Researcher: A tyrosine stands out at this site, on a loop of the target, a HigB family toxin from a Deinococcus type II toxin-antitoxin system.

The target sequence is MGQRAAVSCRVFISSLPFMRSSHRLSRAMNVITSATLRRVQDEYPDAADALEDWHTIVRRTTFGTFADIRDTFATASWVGPDYVIFNIRGNHYRLITRVNFPYQSFFLKHFLTHADYDHWQP

The starting binder, a 64-residue helical miniprotein, is QEEEEKLNDEIERRFIKMMEILEKIIEDEELKEKYAEQIKKFIEADENGEFIEEFYEELMEIVQ

The two are predicted to dock like this:
Amino acid sequence: MGQRAAVSCRVFISSLPFMRSSHRLSRAMNVITSATLRRVQDEYPDAADALEDWHTIVRRTTFGTFADIRDTFATASWVGPDYVIFNIRGNHYRLITRVNFPYQSFFLKHFLTHADYDHWQP
Amino acid sequence: QEEEEKLNDEIERRFIKMMEILEKIIEDEELKEKYAEQIKKFIEADENGEFIEEFYEELMEIVQ
């Protein structure tokens, strides 16, 4: 069974996940903030399950580059310099984030319908 | 929408600033011991995706 289950690859990064080094890439991504995500799920109940699925995958995965993100989320988009946009519930919604790879964090910025996303400017 | 955007931008800015300050504290063994409990609280909050405004304010006072 090849679940890397990332299991044994978990390097003990000191108790501080934001150490600057290549070793930081062994930490799974954090989503900033969980309160914001909960508010979005409450506001958009029809997307709540899809957002939870997204959150679960993100928290268990290490991403070092946008290519790594695309390997997991094939429809993800990069809008420079560091915006990553995810499709949630197919094409119904766009979750707009900013990524910080050194700190292994996605910052939640906007949650928009497909129509509203057509007018979004970074 | 503009209110939400401003809030999210401020959260990101403060989080980044906190991380930069914490990196400096960790590199100094004396400061690391002095703030060990606060660092522990931050790590626990960060693992849960939480932003702690009180912790940010404490760090800003330290670096003045």

Modeller: That is target Tyr103, which meets the binder's first helix, as do target Phe18, Phe107 and Lys109. The second helix reaches target Arg27 and Asn30. All structures here are computed, as is every judgement that binding rises, falls or holds.

Researcher: Would you keep or drop a binder variant with lysine 40 to glutamate, isoleucine 43 to leucine and aspartate 46 to alanine?

Modeller: Keep it; predicted binding improves. Leu43 extends its reach from target Leu16 to Pro17 and Phe18. Ala46 gives up hydrogen bonds to target Asn30 and a salt bridge to Arg27, which binder Glu47 takes over. Position 40 makes no lasting contact. No single substitution can be credited, but together they become the template, the design that later substitutions build on.

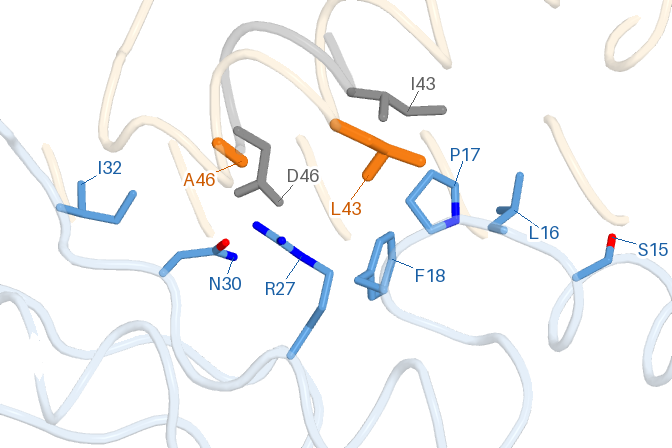
Isoleucine 43 to leucine and aspartate 46 to alanine near target Leu16, Phe18, Arg27 and Asn30, with old side chains gray, new ones orange and target residues blue. These views use one predicted model apiece and draw its polar contacts as dashes; the text goes by what most predictions agree on, which may be fewer bonds.

Researcher: How does glutamate 47 to arginine change binding?

Modeller: It boosts predicted binding. The salt bridge to target Arg27 goes and the binder repositions. Arg47 hydrogen-bonds to target Asn30 and the backbone of Ala28, Met29 and Arg59. Arginine's long, multi-donor side chain suits backbone carbonyls, which probably outweighs the like charge of target Arg59. This is the new template.

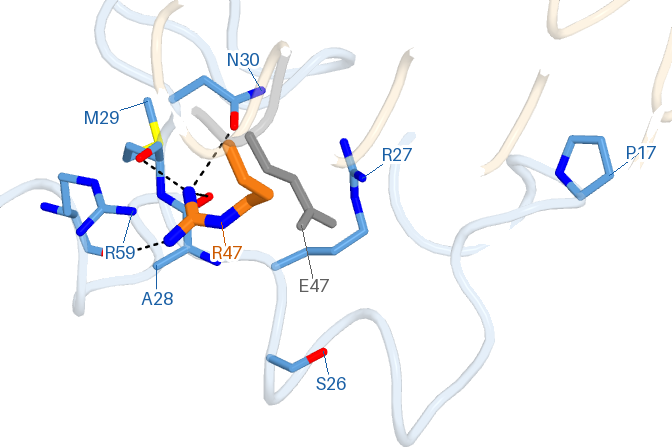
Glutamate 47 to arginine with target Arg27, Ala28, Met29, Asn30 and Arg59.

Researcher: Does binding shift with isoleucine 21 to threonine?

Modeller: It isn't predicted to. Neither side chain engages the target, and a new salt bridge from binder Glu4 to target Arg39 brings no evident gain. The template stays.

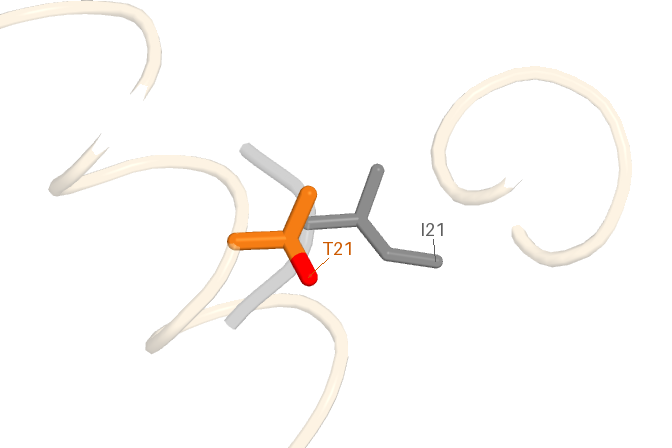
Isoleucine 21 to threonine, with no target residue close enough to draw.

Researcher: What is your verdict on glutamate 37 to aspartate?

Modeller: Neutral; modelled binding is flat. The pose moves, but the charge is kept and neither residue has a lasting target contact.

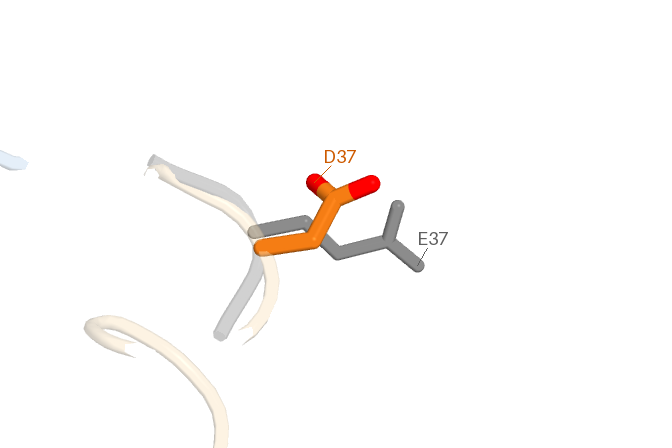
Glutamate 37 to aspartate, with the old binder overlaid on the new pose and no target residue nearby.

Researcher: What follows from glutamate 23 to aspartate, leucine 59 to valine and valine 63 to alanine?

Modeller: Nothing, by prediction. The shorter Asp23 still lies against target Tyr103 and hydrogen-bonds to it. The other two positions are on the third helix, off the interface.

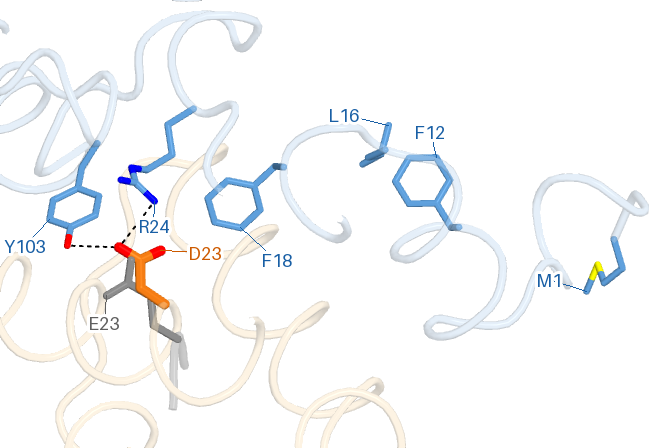
Glutamate 23 to aspartate with target Phe18 and Tyr103.

Researcher: Do glutamate 20 to glutamine, glutamate 50 to alanine and phenylalanine 51 to glutamine compromise recognition?

Modeller: Yes, predicted recognition suffers badly. Gln20 only grazes target Tyr103, where glutamate rested against it, and loop positions 50 and 51 lose faint contacts with target Ser34 and Thr33. The binder shifts, and its Arg47 loses bonds to target Met29 and Arg59. Phe51 may brace the binder's loop, but this variant doesn't isolate it.

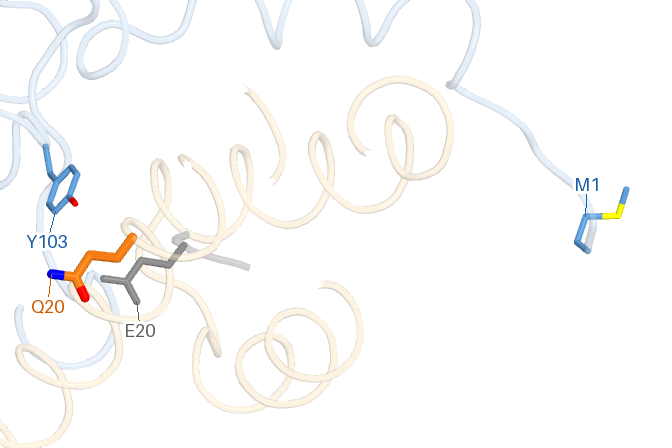
Glutamate 20 to glutamine with target Met1 and Tyr103.

Researcher: Keep or drop glutamate 12 to alanine, isoleucine 16 to valine and glycine 49 to alanine?

Modeller: Drop it; predicted binding falls steeply, and no reliable placement emerges. In the template, Glu12 forms salt bridges with target Arg98 and Lys109, Ile16 rests on target Phe107, and Gly49 pairs backbone to backbone with target Ser34. Alanine cannot form those bridges, valine has less reach, and replacing glycine restricts the loop, so any could contribute.

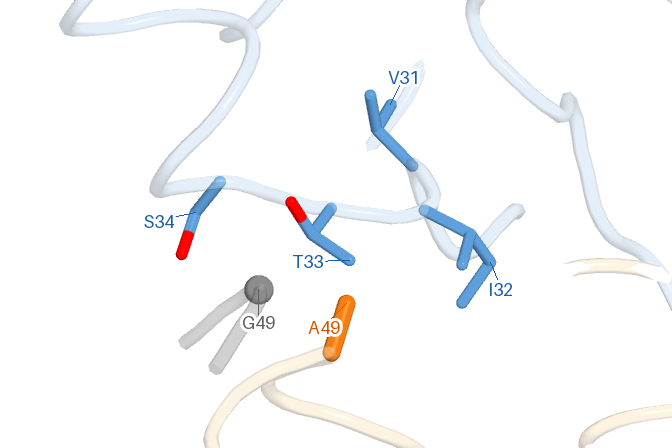
Glycine 49 to alanine with target Val31, Ile32, Thr33 and Ser34.

Researcher: What do methionine 19 to lysine, glutamate 23 to threonine and isoleucine 26 to leucine do?

Modeller: They sharply erode predicted binding. Positions 19 and 26 both let go of target Phe18, and Thr23 loses the hydrogen bond to target Tyr103. The pose moves, also breaking binder Arg47's bond to target Asn30. Uncovering these aromatic rings while putting a charge between them is a plausible cause.

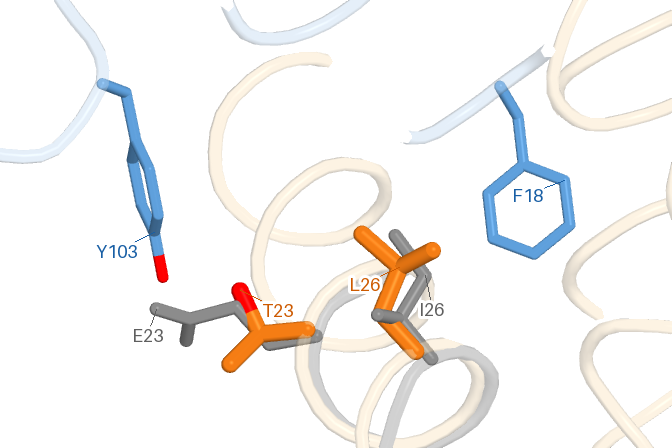
Glutamate 23 to threonine and isoleucine 26 to leucine with target Phe18 and Tyr103, the old binder overlaid on the new pose.

Researcher: Can you tell me how binding shifts, if at all, with glutamate 12 to lysine, leucine 22 to isoleucine and glutamate 27 to aspartate?

Modeller: It is predicted to shift far downward, again without a trustworthy pose. In the template, Leu22 only brushes target Phe18 and Glu27 holds no contact. That leaves Lys12 the likeliest cause, since it puts a positive charge where an acid bridged target Arg98 and Lys109.

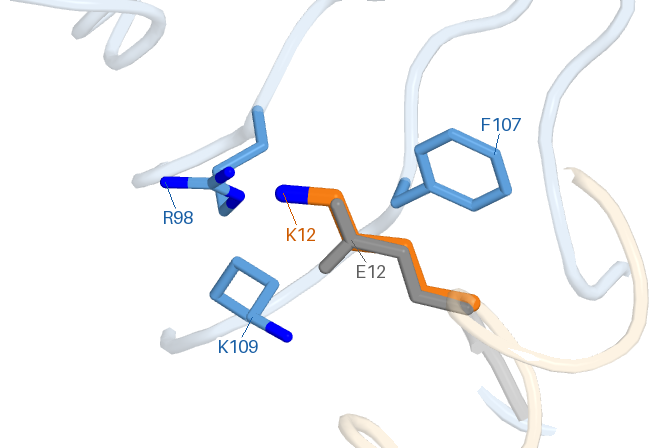
Glutamate 12 to lysine with target Arg98, Phe107 and Lys109, the variant overlaid on the earlier pose.

Researcher: Your verdict on glutamate 5 to alanine, asparagine 8 to glutamine and lysine 32 to arginine?

Modeller: Neutral; computed binding is flat. Ala5 loses most of the contact with target His110. Gln8 still bonds with target Lys109 and adds a hydrogen bond to Thr36, while Arg32 reaches target Phe18 in an adjusted pose. Gains and losses may cancel.

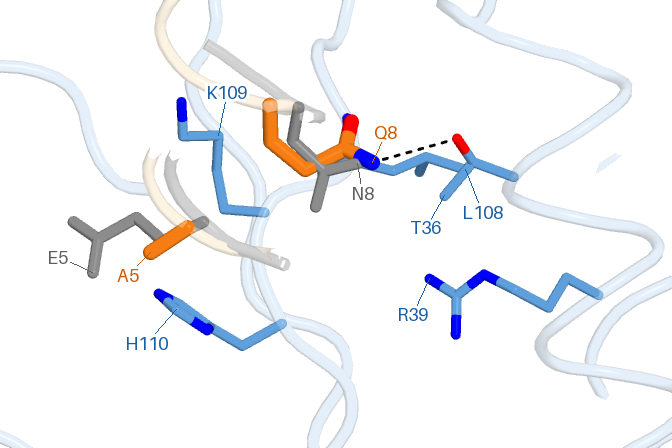
Asparagine 8 to glutamine and glutamate 5 to alanine with target Thr36, Lys109 and His110.

Researcher: A verdict on asparagine 8 to leucine, leucine 43 to tyrosine and glycine 49 to histidine?

Modeller: Decline, and a large one in the prediction. Leu8 touches target Lys109, but its side chain cannot hydrogen-bond. Tyr43 reaches target Leu16, and His49 keeps the target Ser34 pairing while adding Asn30 and Val31. However, the binder moves and its Arg47 loses bonds to target Met29 and Asn30. The new contacts seem to displace better ones.

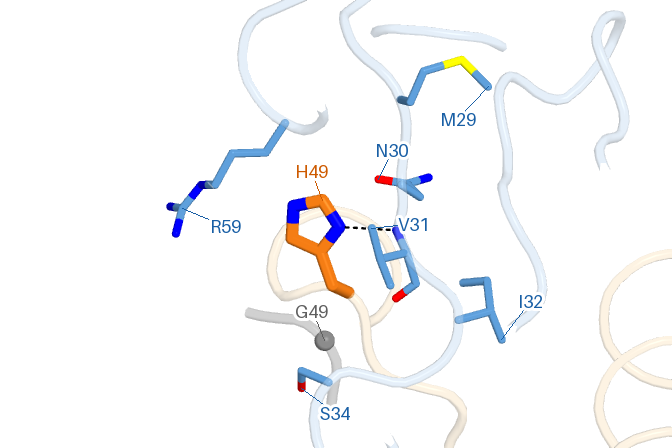
Glycine 49 to histidine with target Asn30, Val31 and Ser34.

Researcher: Does alanine 46 to leucine compromise recognition?

Modeller: Yes, recognition is predicted to weaken. Alanine skims target Asn30 and Ile32, whereas leucine presses against Asn30 and the pose changes. Binder Phe15 and Ile16 gain contacts, yet these don't compensate. I infer there is little room at 46.

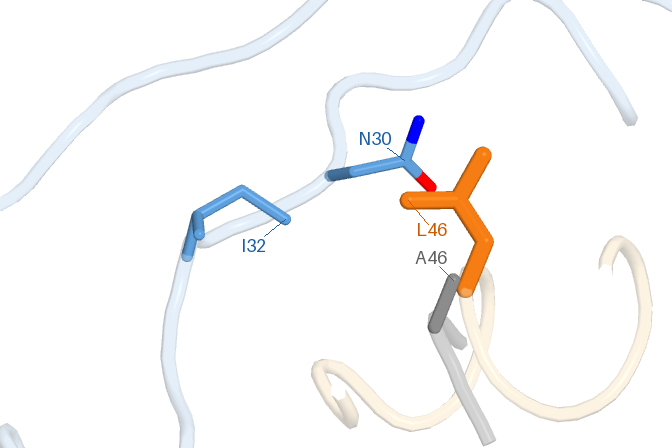
Alanine 46 to leucine with target Asn30 and Ile32.

Researcher: Would you keep aspartate 9 to tyrosine, methionine 19 to isoleucine and leucine 43 to isoleucine?

Modeller: Drop it; predicted binding suffers greatly. Ile19 preserves contact with target Phe18 and Tyr103. Ile43 meets target Pro17 and Phe18, where the template's leucine only grazes Arg27. The clearest loss is binder Asp9's salt bridge to target Lys109, which uncharged tyrosine cannot replace, though it may not be the sole cause.

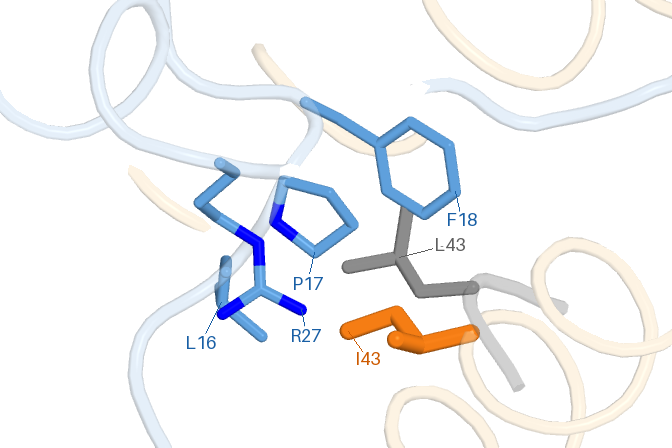
Leucine 43 to isoleucine with target Leu16, Pro17, Phe18 and Arg27.

Researcher: Briefly, how does alanine 45 to arginine affect binding?

Modeller: It leaves predicted binding as is. Although next to position 46, neither residue at 45 engages the target, which presumably explains why bulk is tolerated.

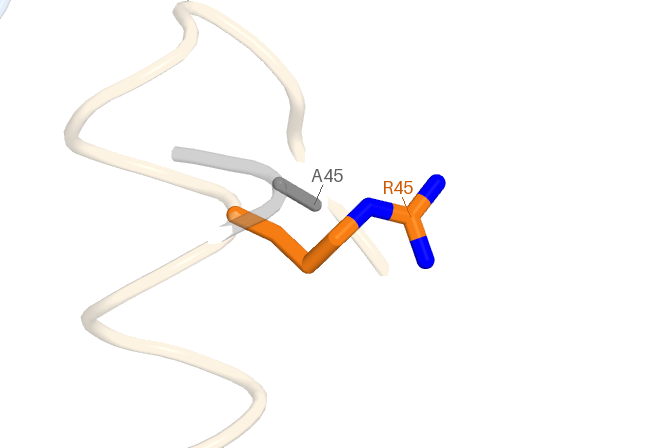
Alanine 45 to arginine, with no target residue close enough to draw.

Researcher: Is there a shift with glutamate 5 to aspartate, isoleucine 26 to valine and arginine 47 to leucine?

Modeller: A large downward one is predicted. Asp5 adds a hydrogen bond to target His110, but Val26 loses target Phe18. In a changed pose, Leu47 rests on target Asn30 and bonds to Ser34 through its backbone, but the links to target Ala28, Met29 and Arg59 vanish. A hydrocarbon side chain has no donors to replace arginine's.

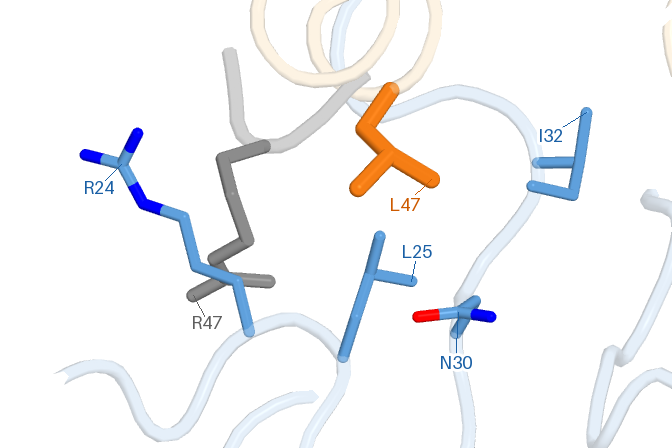
Arginine 47 to leucine with target Asn30 and Ile32, the old binder overlaid on the new pose.

Researcher: What verdict do methionine 19 to alanine, glutamate 20 to aspartate and leucine 43 to isoleucine get?

Modeller: Neutral; expected binding is flat. Ala19 loses target Phe18 but keeps Tyr103, and Asp20 adds hydrogen bonds to that tyrosine, perhaps compensating. Ile43 makes no lasting contact. So methionine isn't indispensable at 19, and isoleucine at 43 alone is unlikely to explain the earlier decline.

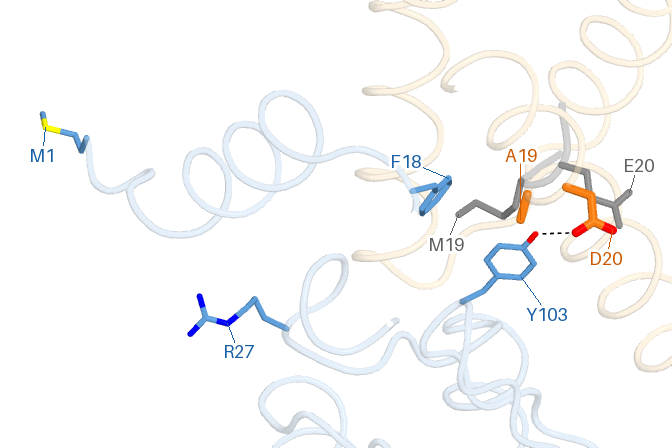
Methionine 19 to alanine and glutamate 20 to aspartate with target Phe18 and Tyr103.

Researcher: Sum up isoleucine 21 to valine, lysine 32 to alanine and arginine 47 to phenylalanine.

Modeller: Decline, predicted to be severe. Positions 21 and 32 hold no target contact before or after. Phe47 merely brushes target Asn30, the hydrogen-bond network disappears and the binder moves. Losing arginine is the most likely reason.

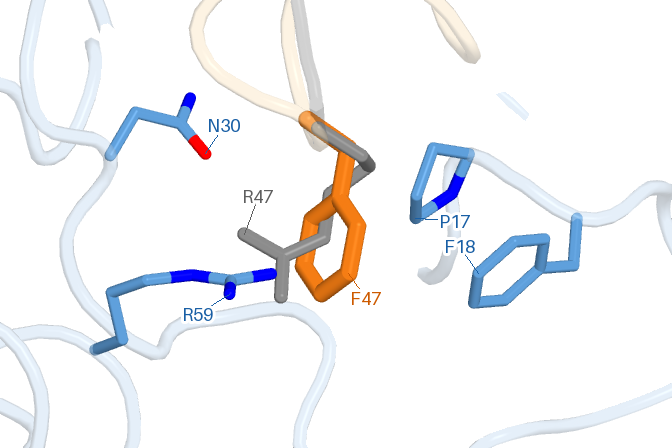
Arginine 47 to phenylalanine with target Asn30 and Arg59.

Researcher: Is recognition compromised by lysine 32 to aspartate?

Modeller: No, predicted recognition is unaffected. Asp32 forms a salt bridge with target Arg24, where lysine had no partner. The contacts don't explain why that brings no gain.

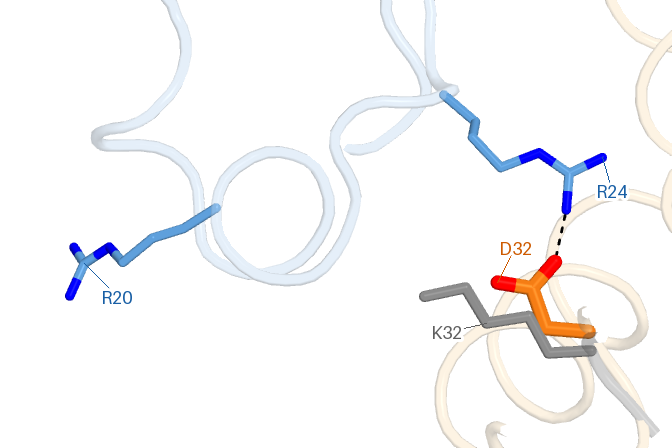
Lysine 32 to aspartate with target Arg20 and Arg24.

Researcher: Keep or drop alanine 46 to glycine?

Modeller: Either way; predicted binding holds, so the template stays. Gly46 skims target Asn30, Val31 and Ile32, much like alanine. Binder Arg47 loses bonds to target Met29 and Arg59 and now holds Asn30 through its backbone, so its network can apparently rearrange somewhat.

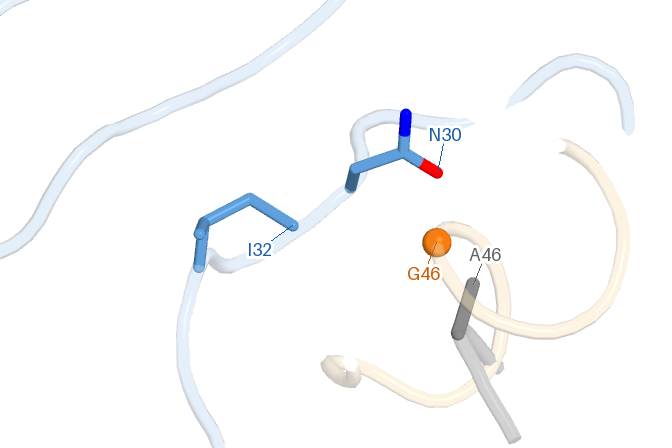
Alanine 46 to glycine with target Asn30 and Ile32.

Researcher: Which design is best overall?

Modeller: The template carrying lysine 40 to glutamate, isoleucine 43 to leucine, aspartate 46 to alanine and glutamate 47 to arginine. It is predicted to bind far better than the start, with a confidently modelled interface.

Its sequence is QEEEEKLNDEIERRFIKMMEILEKIIEDEELKEKYAEQIEKFLEAARNGEFIEEFYEELMEIVQ

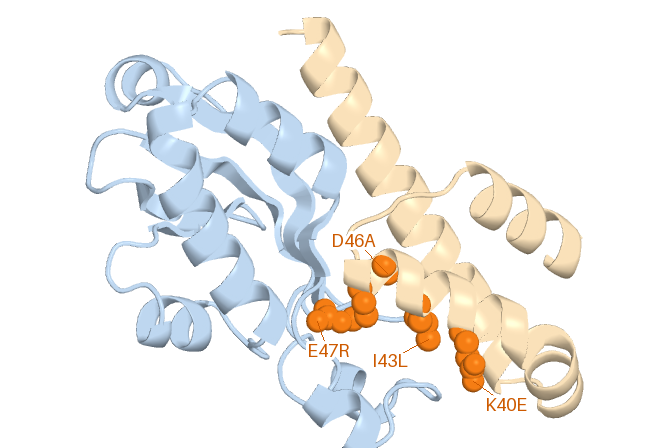
The final complex, with the target pale blue, the binder pale orange and side chains that differ from the start as orange spheres.

Researcher: What does this target want from a binder?

Modeller: The predictions favor arginine at binder position 47, donating hydrogen bonds around target Ala28 to Asn30, with alanine or glycine at 46 and glycine at 49 pairing with target Ser34. On the first helix, they favor acids at 9 and 12 facing target Lys109 and Arg98, and a hydrogen-bonding amide at 8. Hydrophobic Phe15 and Ile16 cover target Phe107, Ile26 meets target Phe18, and acids at 20 and 23 flank target Tyr103.

They argue against bulk at 46, hydrophobic replacements at 47 and removing the acids at 9 or 12. Only the gain from Arg47 and the cost of Leu46 are isolated; the other preferences rest on contacts and combined substitutions. Extra contacts alone are a poor guide, especially when they come at the expense of Arg47's hydrogen bonds.